Engineer: The target is a ferroxidase from Agaricomycetes: MEQYHALSDSTMDSLLENLEDLLDTVGNPDLEVEYHSGVLTLNLGEHGTYVINKQPPNKQIWLSSPVSGPKRYDYDEELDDWIYLRDGQPMGDLLNTELSQALGMPVNLGVDHVSEKVQ

The starting design is a 63-residue minibinder: HEDPEERVYYGNMAAFAKAMVGNFLRPGGPPKAAVKEMLDEMKKLSPNVKKLAEAYEEIVDAN

The predicted pose of the binder on its target:
Amino acid sequence: MEQYHALSDSTMDSLLENLEDLLDTVGNPDLEVEYHSGVLTLNLGEHGTYVINKQPPNKQIWLSSPVSGPKRYDYDEELDDWIYLRDGQPMGDLLNTELSQALGMPVNLGVDHVSEKVQ
Amino acid sequence: HEDPEERVYYGNMAAFAKAMVGNFLRPGGPPKAAVKEMLDEMKKLSPNVKKLAEAYEEIVDAN
Repeated sequence: MEQYHALSDSTMDSLLENLEDLLDTVGNPDLEVEYHSGVLTLNLGEHGTYVINKQPPNKQIWLSSPVSGPKRYDYDEELDDWIYLRDGQPMGDLLNTELSQALGMPVNLGVDHVSEKVQ
Repeated sequence: HEDPEERVYYGNMAAFAKAMVGNFLRPGGPPKAAVKEMLDEMKKLSPNVKKLAEAYEEIVDAN
């Protein structure tokens, strides 16, 4: 459980920081990101709302995407990434792709190499 | 006697369910089957989270 919180907290902190930078770059005041007690909420206005939660009982991160729907991610030690087991896609790849399309600009949230970002 | 971490956890699951069902209700939202599958996973969690998931499932089934 301690490893899970170290990995997941680092991931959530990176998400928040990089999303805040992204929204500052976009400059649209209708877009918001918030993080409280393991719940990250990204409001993209007309594009919908993402919610990303720590899920400690399962050692997972849960995502609700307005585009691709709900998904549960497991940490994969070999890939050092949060992986959706059904298709093997990293959470970061899904978010980078969907946000790039929604915002019309390249997005890299930098949440790969998960263990390297733990402090 | 309730664990403060369990109250935070319940609030987190409530926020997740609200957003997930909200996305489902939007035009072009995720398919009902995917949302119900996630609600079924929530029903396997604590008794309070199960009751939460059952309440949201009623909304999903009605739409």

How does it sit?

Analyst: Every structure and binding effect discussed here is a computational prediction, not a measurement. The binder lays two helices across the target's strands. On helix 1, Phe16 rests against target Asn53, Trp62, Leu63 and Ser64. On helix 2, Met38 and Met42 also meet target Trp62, while Glu37 and Glu41 form salt bridges with target Arg86 and Arg72, respectively.

Engineer: Binder Asn12, in helix 1, touches target Val39 and hydrogen-bonds to the target's Ser37 backbone. What does p.Asn12Glu do to binding?

Analyst: Nothing notable; predicted binding holds steady, and the start remains the incumbent. Glutamate keeps the Val39 contact and a bond from its own backbone to target Asn53. It cannot donate the bond to Ser37, which appears dispensable.

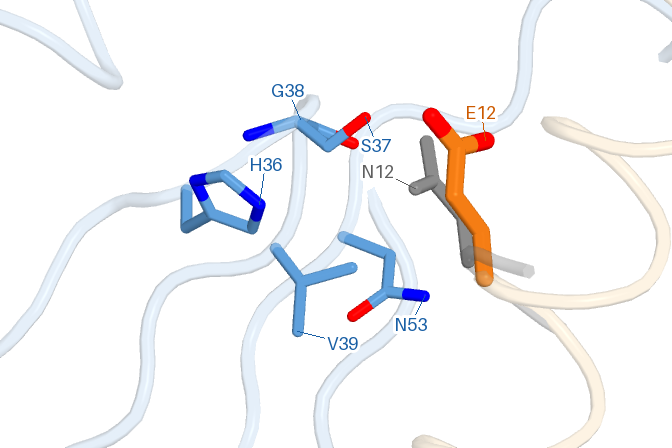
The p.Asn12Glu site, with the old side chain gray, the new one orange, and target residues including Ser37, Val39 and Asn53 blue. The close-ups each come from a single predicted structure, whose polar contacts are dashed; some don't hold up in repeat predictions, and the text doesn't count them.

Engineer: Binder Val35, in helix 2, only grazes target Pro70. Could p.Val35Trp weaken the interaction?

Analyst: Yes, the prediction is that it does, so valine stays. Tryptophan reaches target Gly69 and Pro70, but binder Met20 loses Pro70 and binder Asn12 loses its backbone bond to target Asn53. The bulky ring may shift how the helices sit.

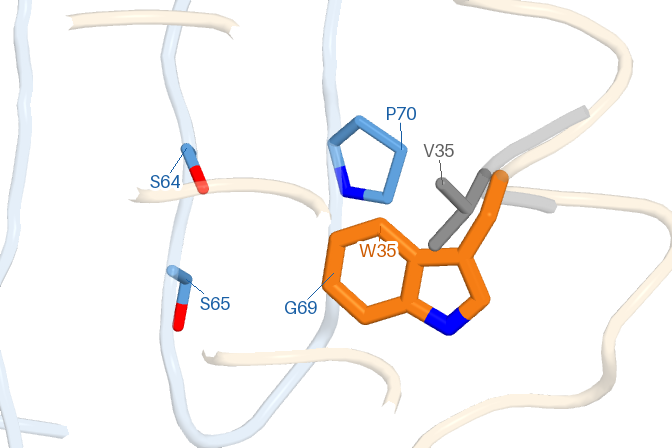
Mutation p.Val35Trp beside target Ser64, Ser65, Gly69 and Pro70.

Engineer: Binder Ala19, in helix 1, contacts target Val51. Would the p.Ala19Ile candidate be expected to bind less well than the incumbent?

Analyst: No, far better binding is predicted, and this candidate becomes the incumbent. Isoleucine spans target Thr41, Thr49 and Val51, while binder Phe16, Met20 and Ala34 gain contacts with target Val51, Ser64 and Pro70, respectively. Its branched hydrocarbon probably buries strand surface that alanine is too short to cover.

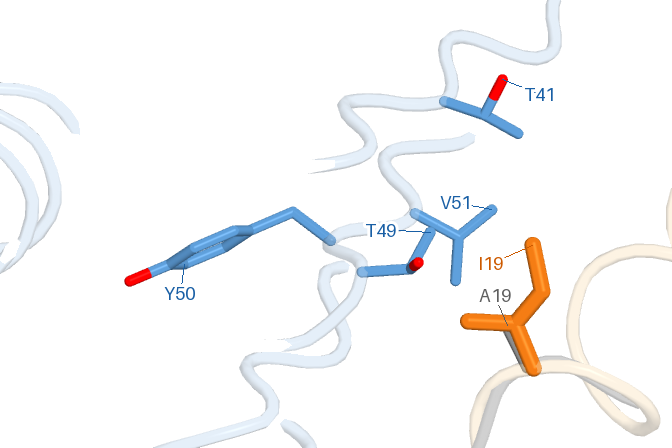
Mutation p.Ala19Ile with target Thr41, Thr49, Tyr50 and Val51.

Engineer: Binder Ala34, in helix 2, now rests on target Pro70. Is the p.Ala34Asp candidate predicted to bind less or more avidly?

Analyst: About equally avidly in the predictions, so the incumbent stands. Aspartate keeps Pro70 and adds a salt bridge to target Arg86. The cost of pulling water off both charges may cancel their attraction.

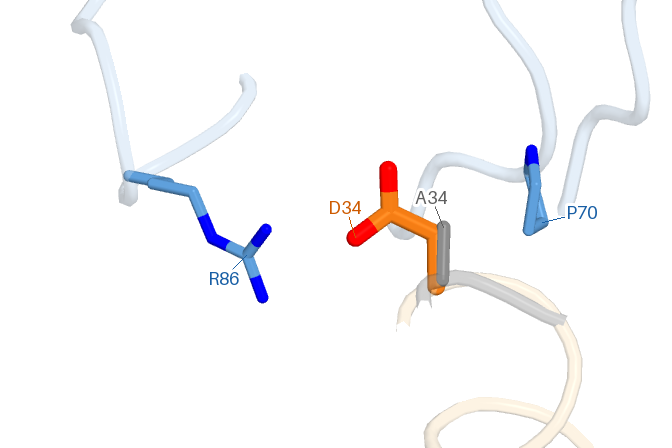
Mutation p.Ala34Asp near target Pro70 and Arg86.

Engineer: Binder Asp3 lies in a loop without lasting target contact, and Ala34 still meets target Pro70. What does p.Asp3Ser + p.Ala34Asp do to binding?

Analyst: It strengthens predicted binding, and both mutations carry forward. Asp34 again pairs with target Arg86, while Ser3 has no steady partner. Since p.Ala34Asp alone changes little, the serine or the combination seems responsible, but the contacts do not explain how.

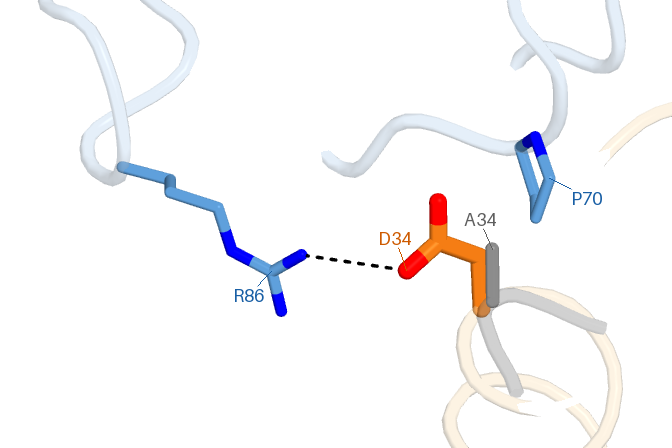
The p.Ala34Asp mutation of this pair, with target Pro70 and Arg86.

Engineer: Binder Asn12 meets target Ser37, Val39 and Asn53, and binder Ile19 covers target Thr41, Thr49 and Val51. Could p.Asn12Gln + p.Ile19Ala weaken the interaction?

Analyst: Yes, it is expected to, and neither is kept. Glutamine preserves asparagine's contacts, whereas alanine reaches only Val51, and binder Met20 loses target Ser64. Given the earlier result at position 19 alone, removing isoleucine is the likelier cause.

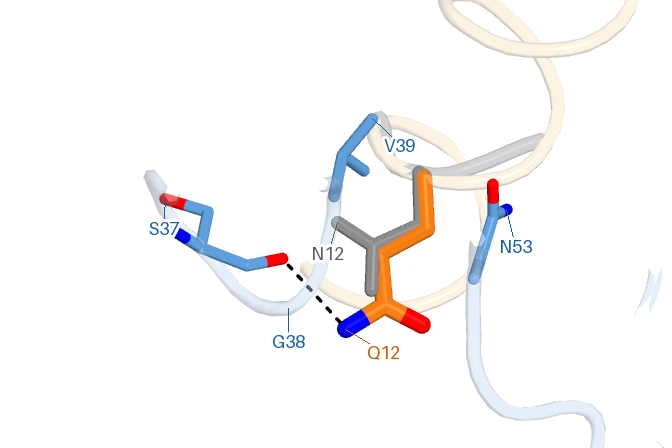
Mutation p.Asn12Gln among target Ser37, Gly38, Val39 and Asn53.

Engineer: Binder Pro31 is a loop residue with no persistent target contact. Would the p.Pro31Ala candidate be expected to bind less well?

Analyst: No, comparable binding is predicted, and the incumbent is unchanged. Alanine also lacks a stable contact, though neighbouring Pro30 picks up target Pro66. The loop apparently manages without proline's rigidity at position 31.

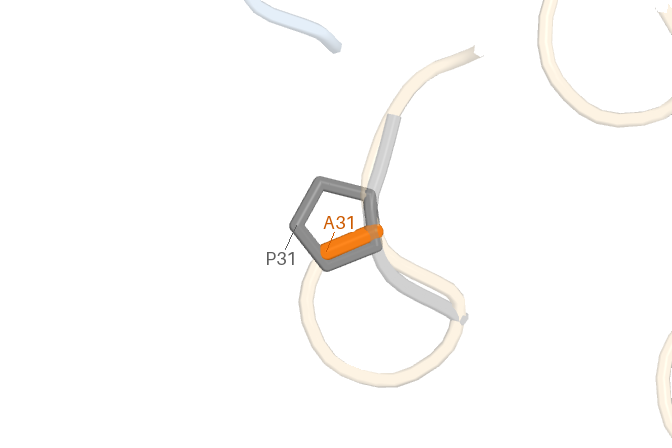
Mutation p.Pro31Ala, with no target residue near enough to show.

Engineer: Binder Met38, in helix 2, lies against target Trp62, Pro70, Lys71 and Arg72. Is p.Met38Lys predicted to bind less or more avidly than the incumbent?

Analyst: Less avidly, as modelled, so methionine stays. Lysine retains Trp62 and Pro70 but brings a positive charge close to Arg72. The bond from binder Asn23 to target Ser64 disappears, as does binder Asp34's salt bridge. Charge repulsion probably unsettles a site suited to a neutral, flexible chain.

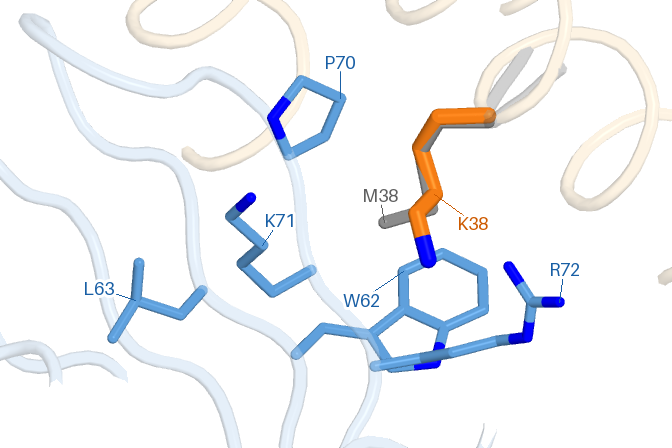
Mutation p.Met38Lys with target Trp62, Pro70, Lys71 and Arg72.

Engineer: In helix 1, binder Val8 brushes target Ser37, and binder Phe16 covers target Val51, Asn53, Trp62, Leu63 and Ser64. What does p.Val8Glu + p.Phe16Pro do to binding?

Analyst: It weakens computed binding, and the pair is dropped. Glu8 still only brushes Ser37, while Pro16 touches just target Val39 and Val51, and binder Tyr9 changes partners. Proline removes the aromatic ring and tends to distort helices, making it the likelier cause, though the mutations are not separated.

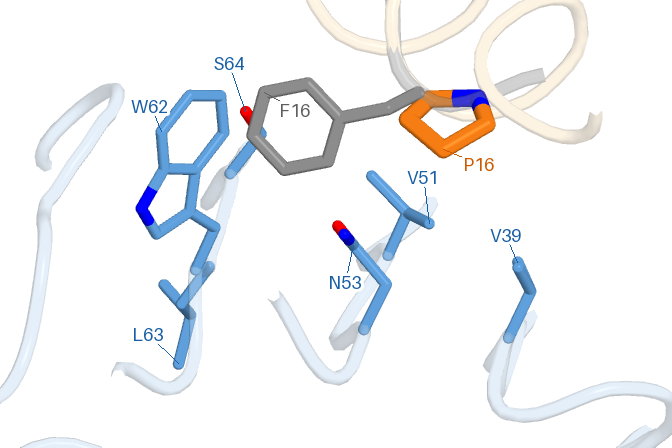
Mutation p.Phe16Pro facing target Val39, Val51, Asn53 and Trp62.

Engineer: In helix 2, binder Asp34 engages target Pro70 and Arg86, and binder Glu41 leans on target Trp62 and Arg72. Could p.Asp34Ser + p.Glu41Trp weaken the interaction?

Analyst: Unlikely; it is predicted to stay similar, and the incumbent holds. Serine loses the salt bridge and hardly reaches Pro70, while tryptophan has the same partners as glutamate. Both positions may be tolerant, or a gain may offset a loss.

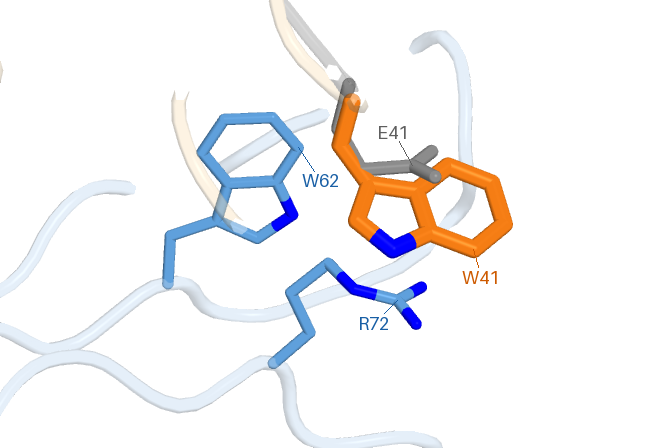
Mutation p.Glu41Trp beside target Trp62 and Arg72.

Engineer: Binder Tyr9, in helix 1, hydrogen-bonds to target Gln55 and rests on target Pro57. Would p.Tyr9Leu be expected to bind less well?

Analyst: No, better binding is predicted, making this the new incumbent. Leucine only skims those residues and has no such bond, so the contacts do not account for the gain. Its strong preference for helices is one possible reason.

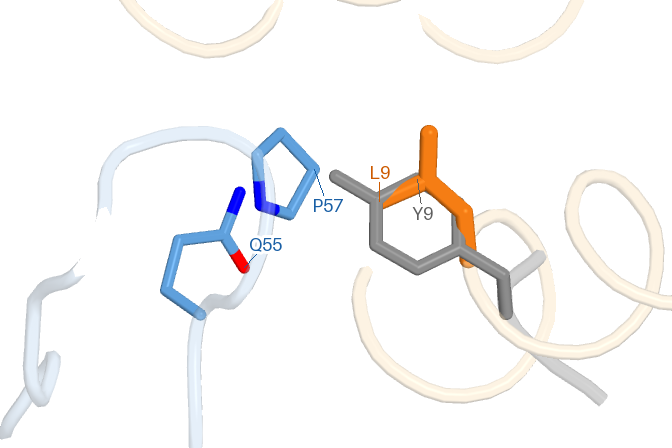
Mutation p.Tyr9Leu near target Gln55 and Pro57.

Engineer: Binder Asn23, in helix 1, hydrogen-bonds to the target's Thr49 backbone and Ser64, and touches its Pro66. Is p.Asn23Phe predicted to bind less or more avidly?

Analyst: Far less avidly, by prediction, so asparagine stays. The ring lies along target Ser65, Pro66, Val67 and Gly69, without the hydrogen bonds. Binder Met13, Ile19 and Met20 also lose target Gln55, Thr41 and Ser64, respectively. A small polar amide seems to seat this helix in a way that a large hydrophobic ring cannot.

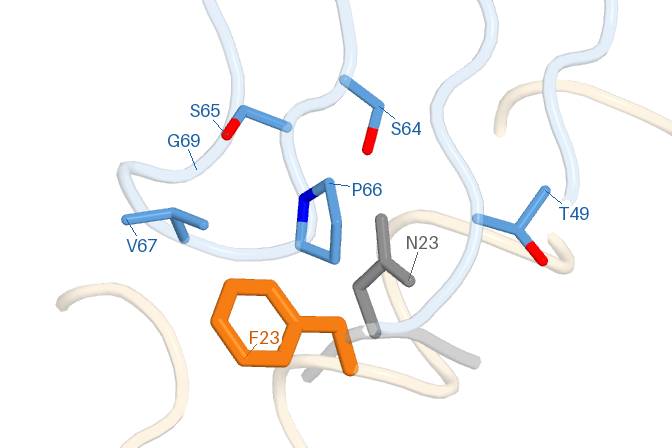
Mutation p.Asn23Phe with target Thr49, Ser64, Pro66 and Val67.

Engineer: Binder Met13, in helix 1, contacts target Gln55 and Trp62, and Pro30, in the binder's loop, meets target Gly69. What does p.Met13Gln + p.Pro30Asn do to binding?

Analyst: It weakens modelled binding, and neither carries forward. Gln13 hydrogen-bonds to Gln55 but leaves Trp62, while Asn30 keeps Gly69 and bonds to the target's Ser65 backbone. The new polar contacts may not repay the lost nonpolar packing, although either mutation could be responsible.

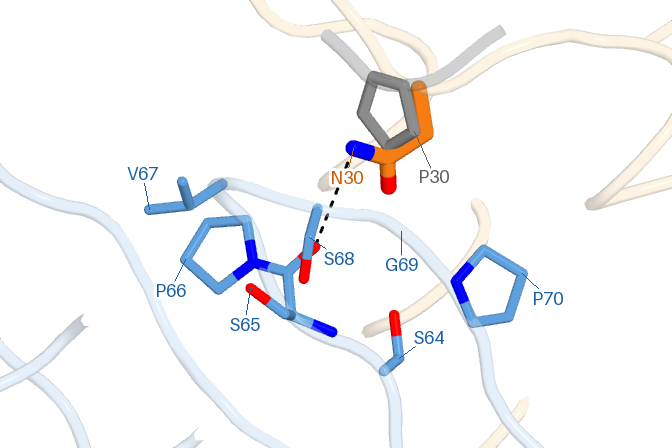
Mutation p.Pro30Asn alongside target Ser64 through Pro70.

Engineer: Binder Phe16 still covers the target patch around Val51 and Trp62, and binder Asp34 meets target Pro70 and Arg86. Could p.Phe16Asp + p.Asp34Pro weaken the interaction?

Analyst: Yes, weakening is predicted, so the incumbent remains. Asp16 holds only Val51, and Pro34 keeps Pro70 without the salt bridge. Binder Asn12 and Asn23 lose their bonds to target Asn53 and Ser64. Replacing a well-packed ring with a charge is a plausible cause, though proline may contribute.

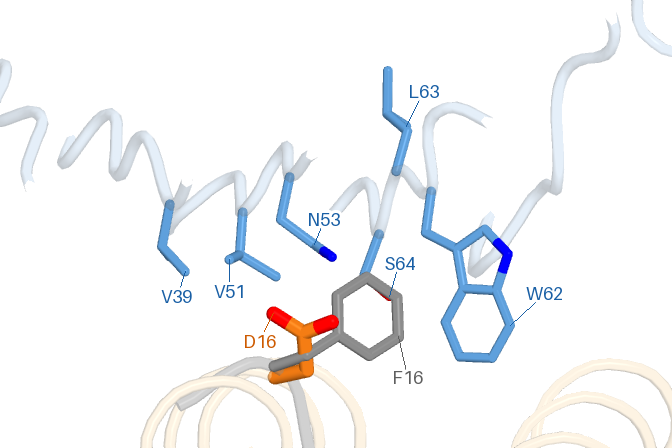
Mutation p.Phe16Asp facing target Val51, Asn53, Trp62 and Ser64.

Engineer: Staying with binder Asp34 and its target partners Pro70 and Arg86, would the p.Asp34Met candidate be predicted to bind less well?

Analyst: No, comparable binding is expected, and aspartate is retained. Methionine gives up the salt bridge and lies against target Gly69 and Pro70, again suggesting that this charge pair adds little.

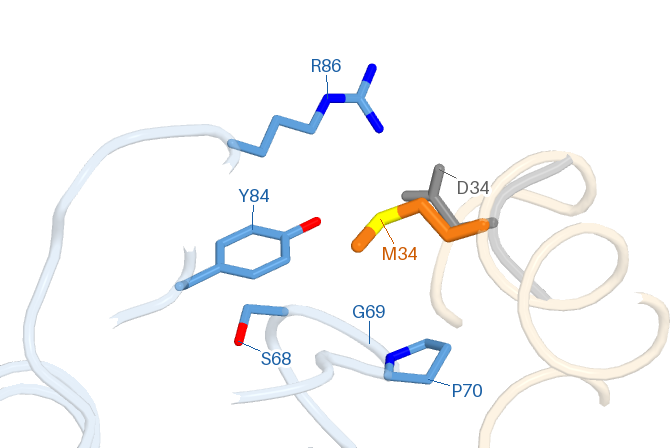
Mutation p.Asp34Met near target Gly69, Pro70, Tyr84 and Arg86.

Engineer: In helix 1, binder Leu9 skims target Gln55 and Pro57, and binder Ala15 scarcely reaches target Val39. Is p.Leu9Ile + p.Ala15Ile expected to bind less or more avidly?

Analyst: About equally avidly, as computed, so neither is adopted. Ile9 settles on Pro57 and Ile15 on Val39, while binder Met13 loses Gln55. Extra packing at this end of the interface may be worth little.

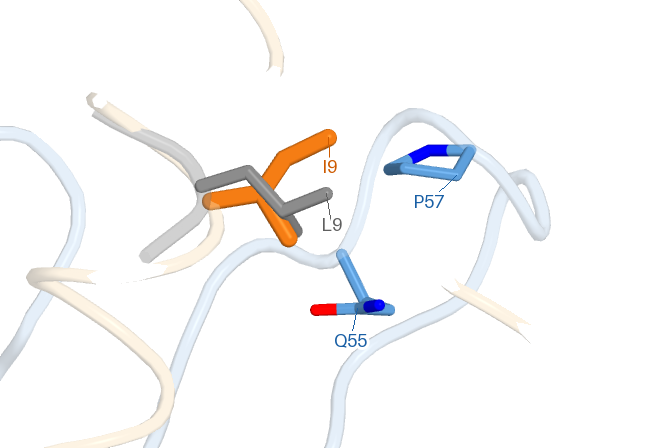
Mutation p.Leu9Ile beside target Gln55 and Pro57.

Engineer: Which candidate ranks best overall?

Analyst: The one carrying p.Asp3Ser + p.Tyr9Leu + p.Ala19Ile + p.Ala34Asp. It is predicted to bind far better than the start, with a confidently modelled interface.

Its sequence is: HESPEERVLYGNMAAFAKIMVGNFLRPGGPPKADVKEMLDEMKKLSPNVKKLAEAYEEIVDAN

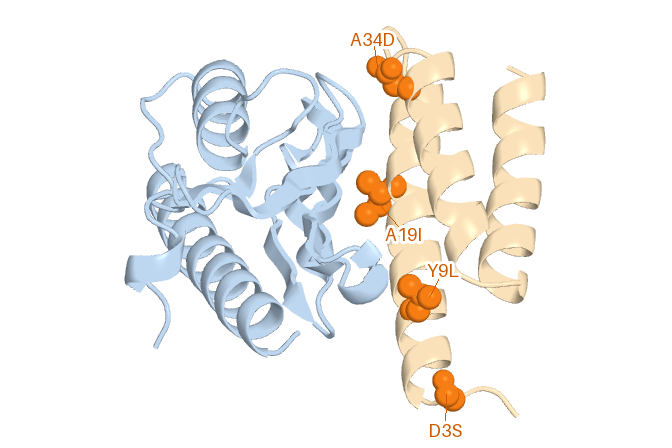
The final complex, with the target pale blue, the binder pale orange, and side chains that differ from the start as orange spheres.

Engineer: What does this target want from a binder?

Analyst: The predictions favor nonpolar cover over its strands, with a polar anchor alongside. The clearest cases are a branched hydrophobic side chain at binder position 19, over target Thr41, Thr49 and Val51; asparagine at 23, bonding to target Thr49 and Ser64; and neutral methionine at 38, against target Trp62 and Pro70. Paired mutations also suggest keeping the binder's aromatic Phe16 and, less surely, Met13. Leucine is preferred to tyrosine at binder position 9, while 12, 31 and 34 tolerate some change.

The predictions argue against a positive charge beside target Arg72, large rings at binder positions 23 or 35, and probably proline or a charge at 16. An added salt bridge or hydrogen bond does not by itself ensure better predicted binding.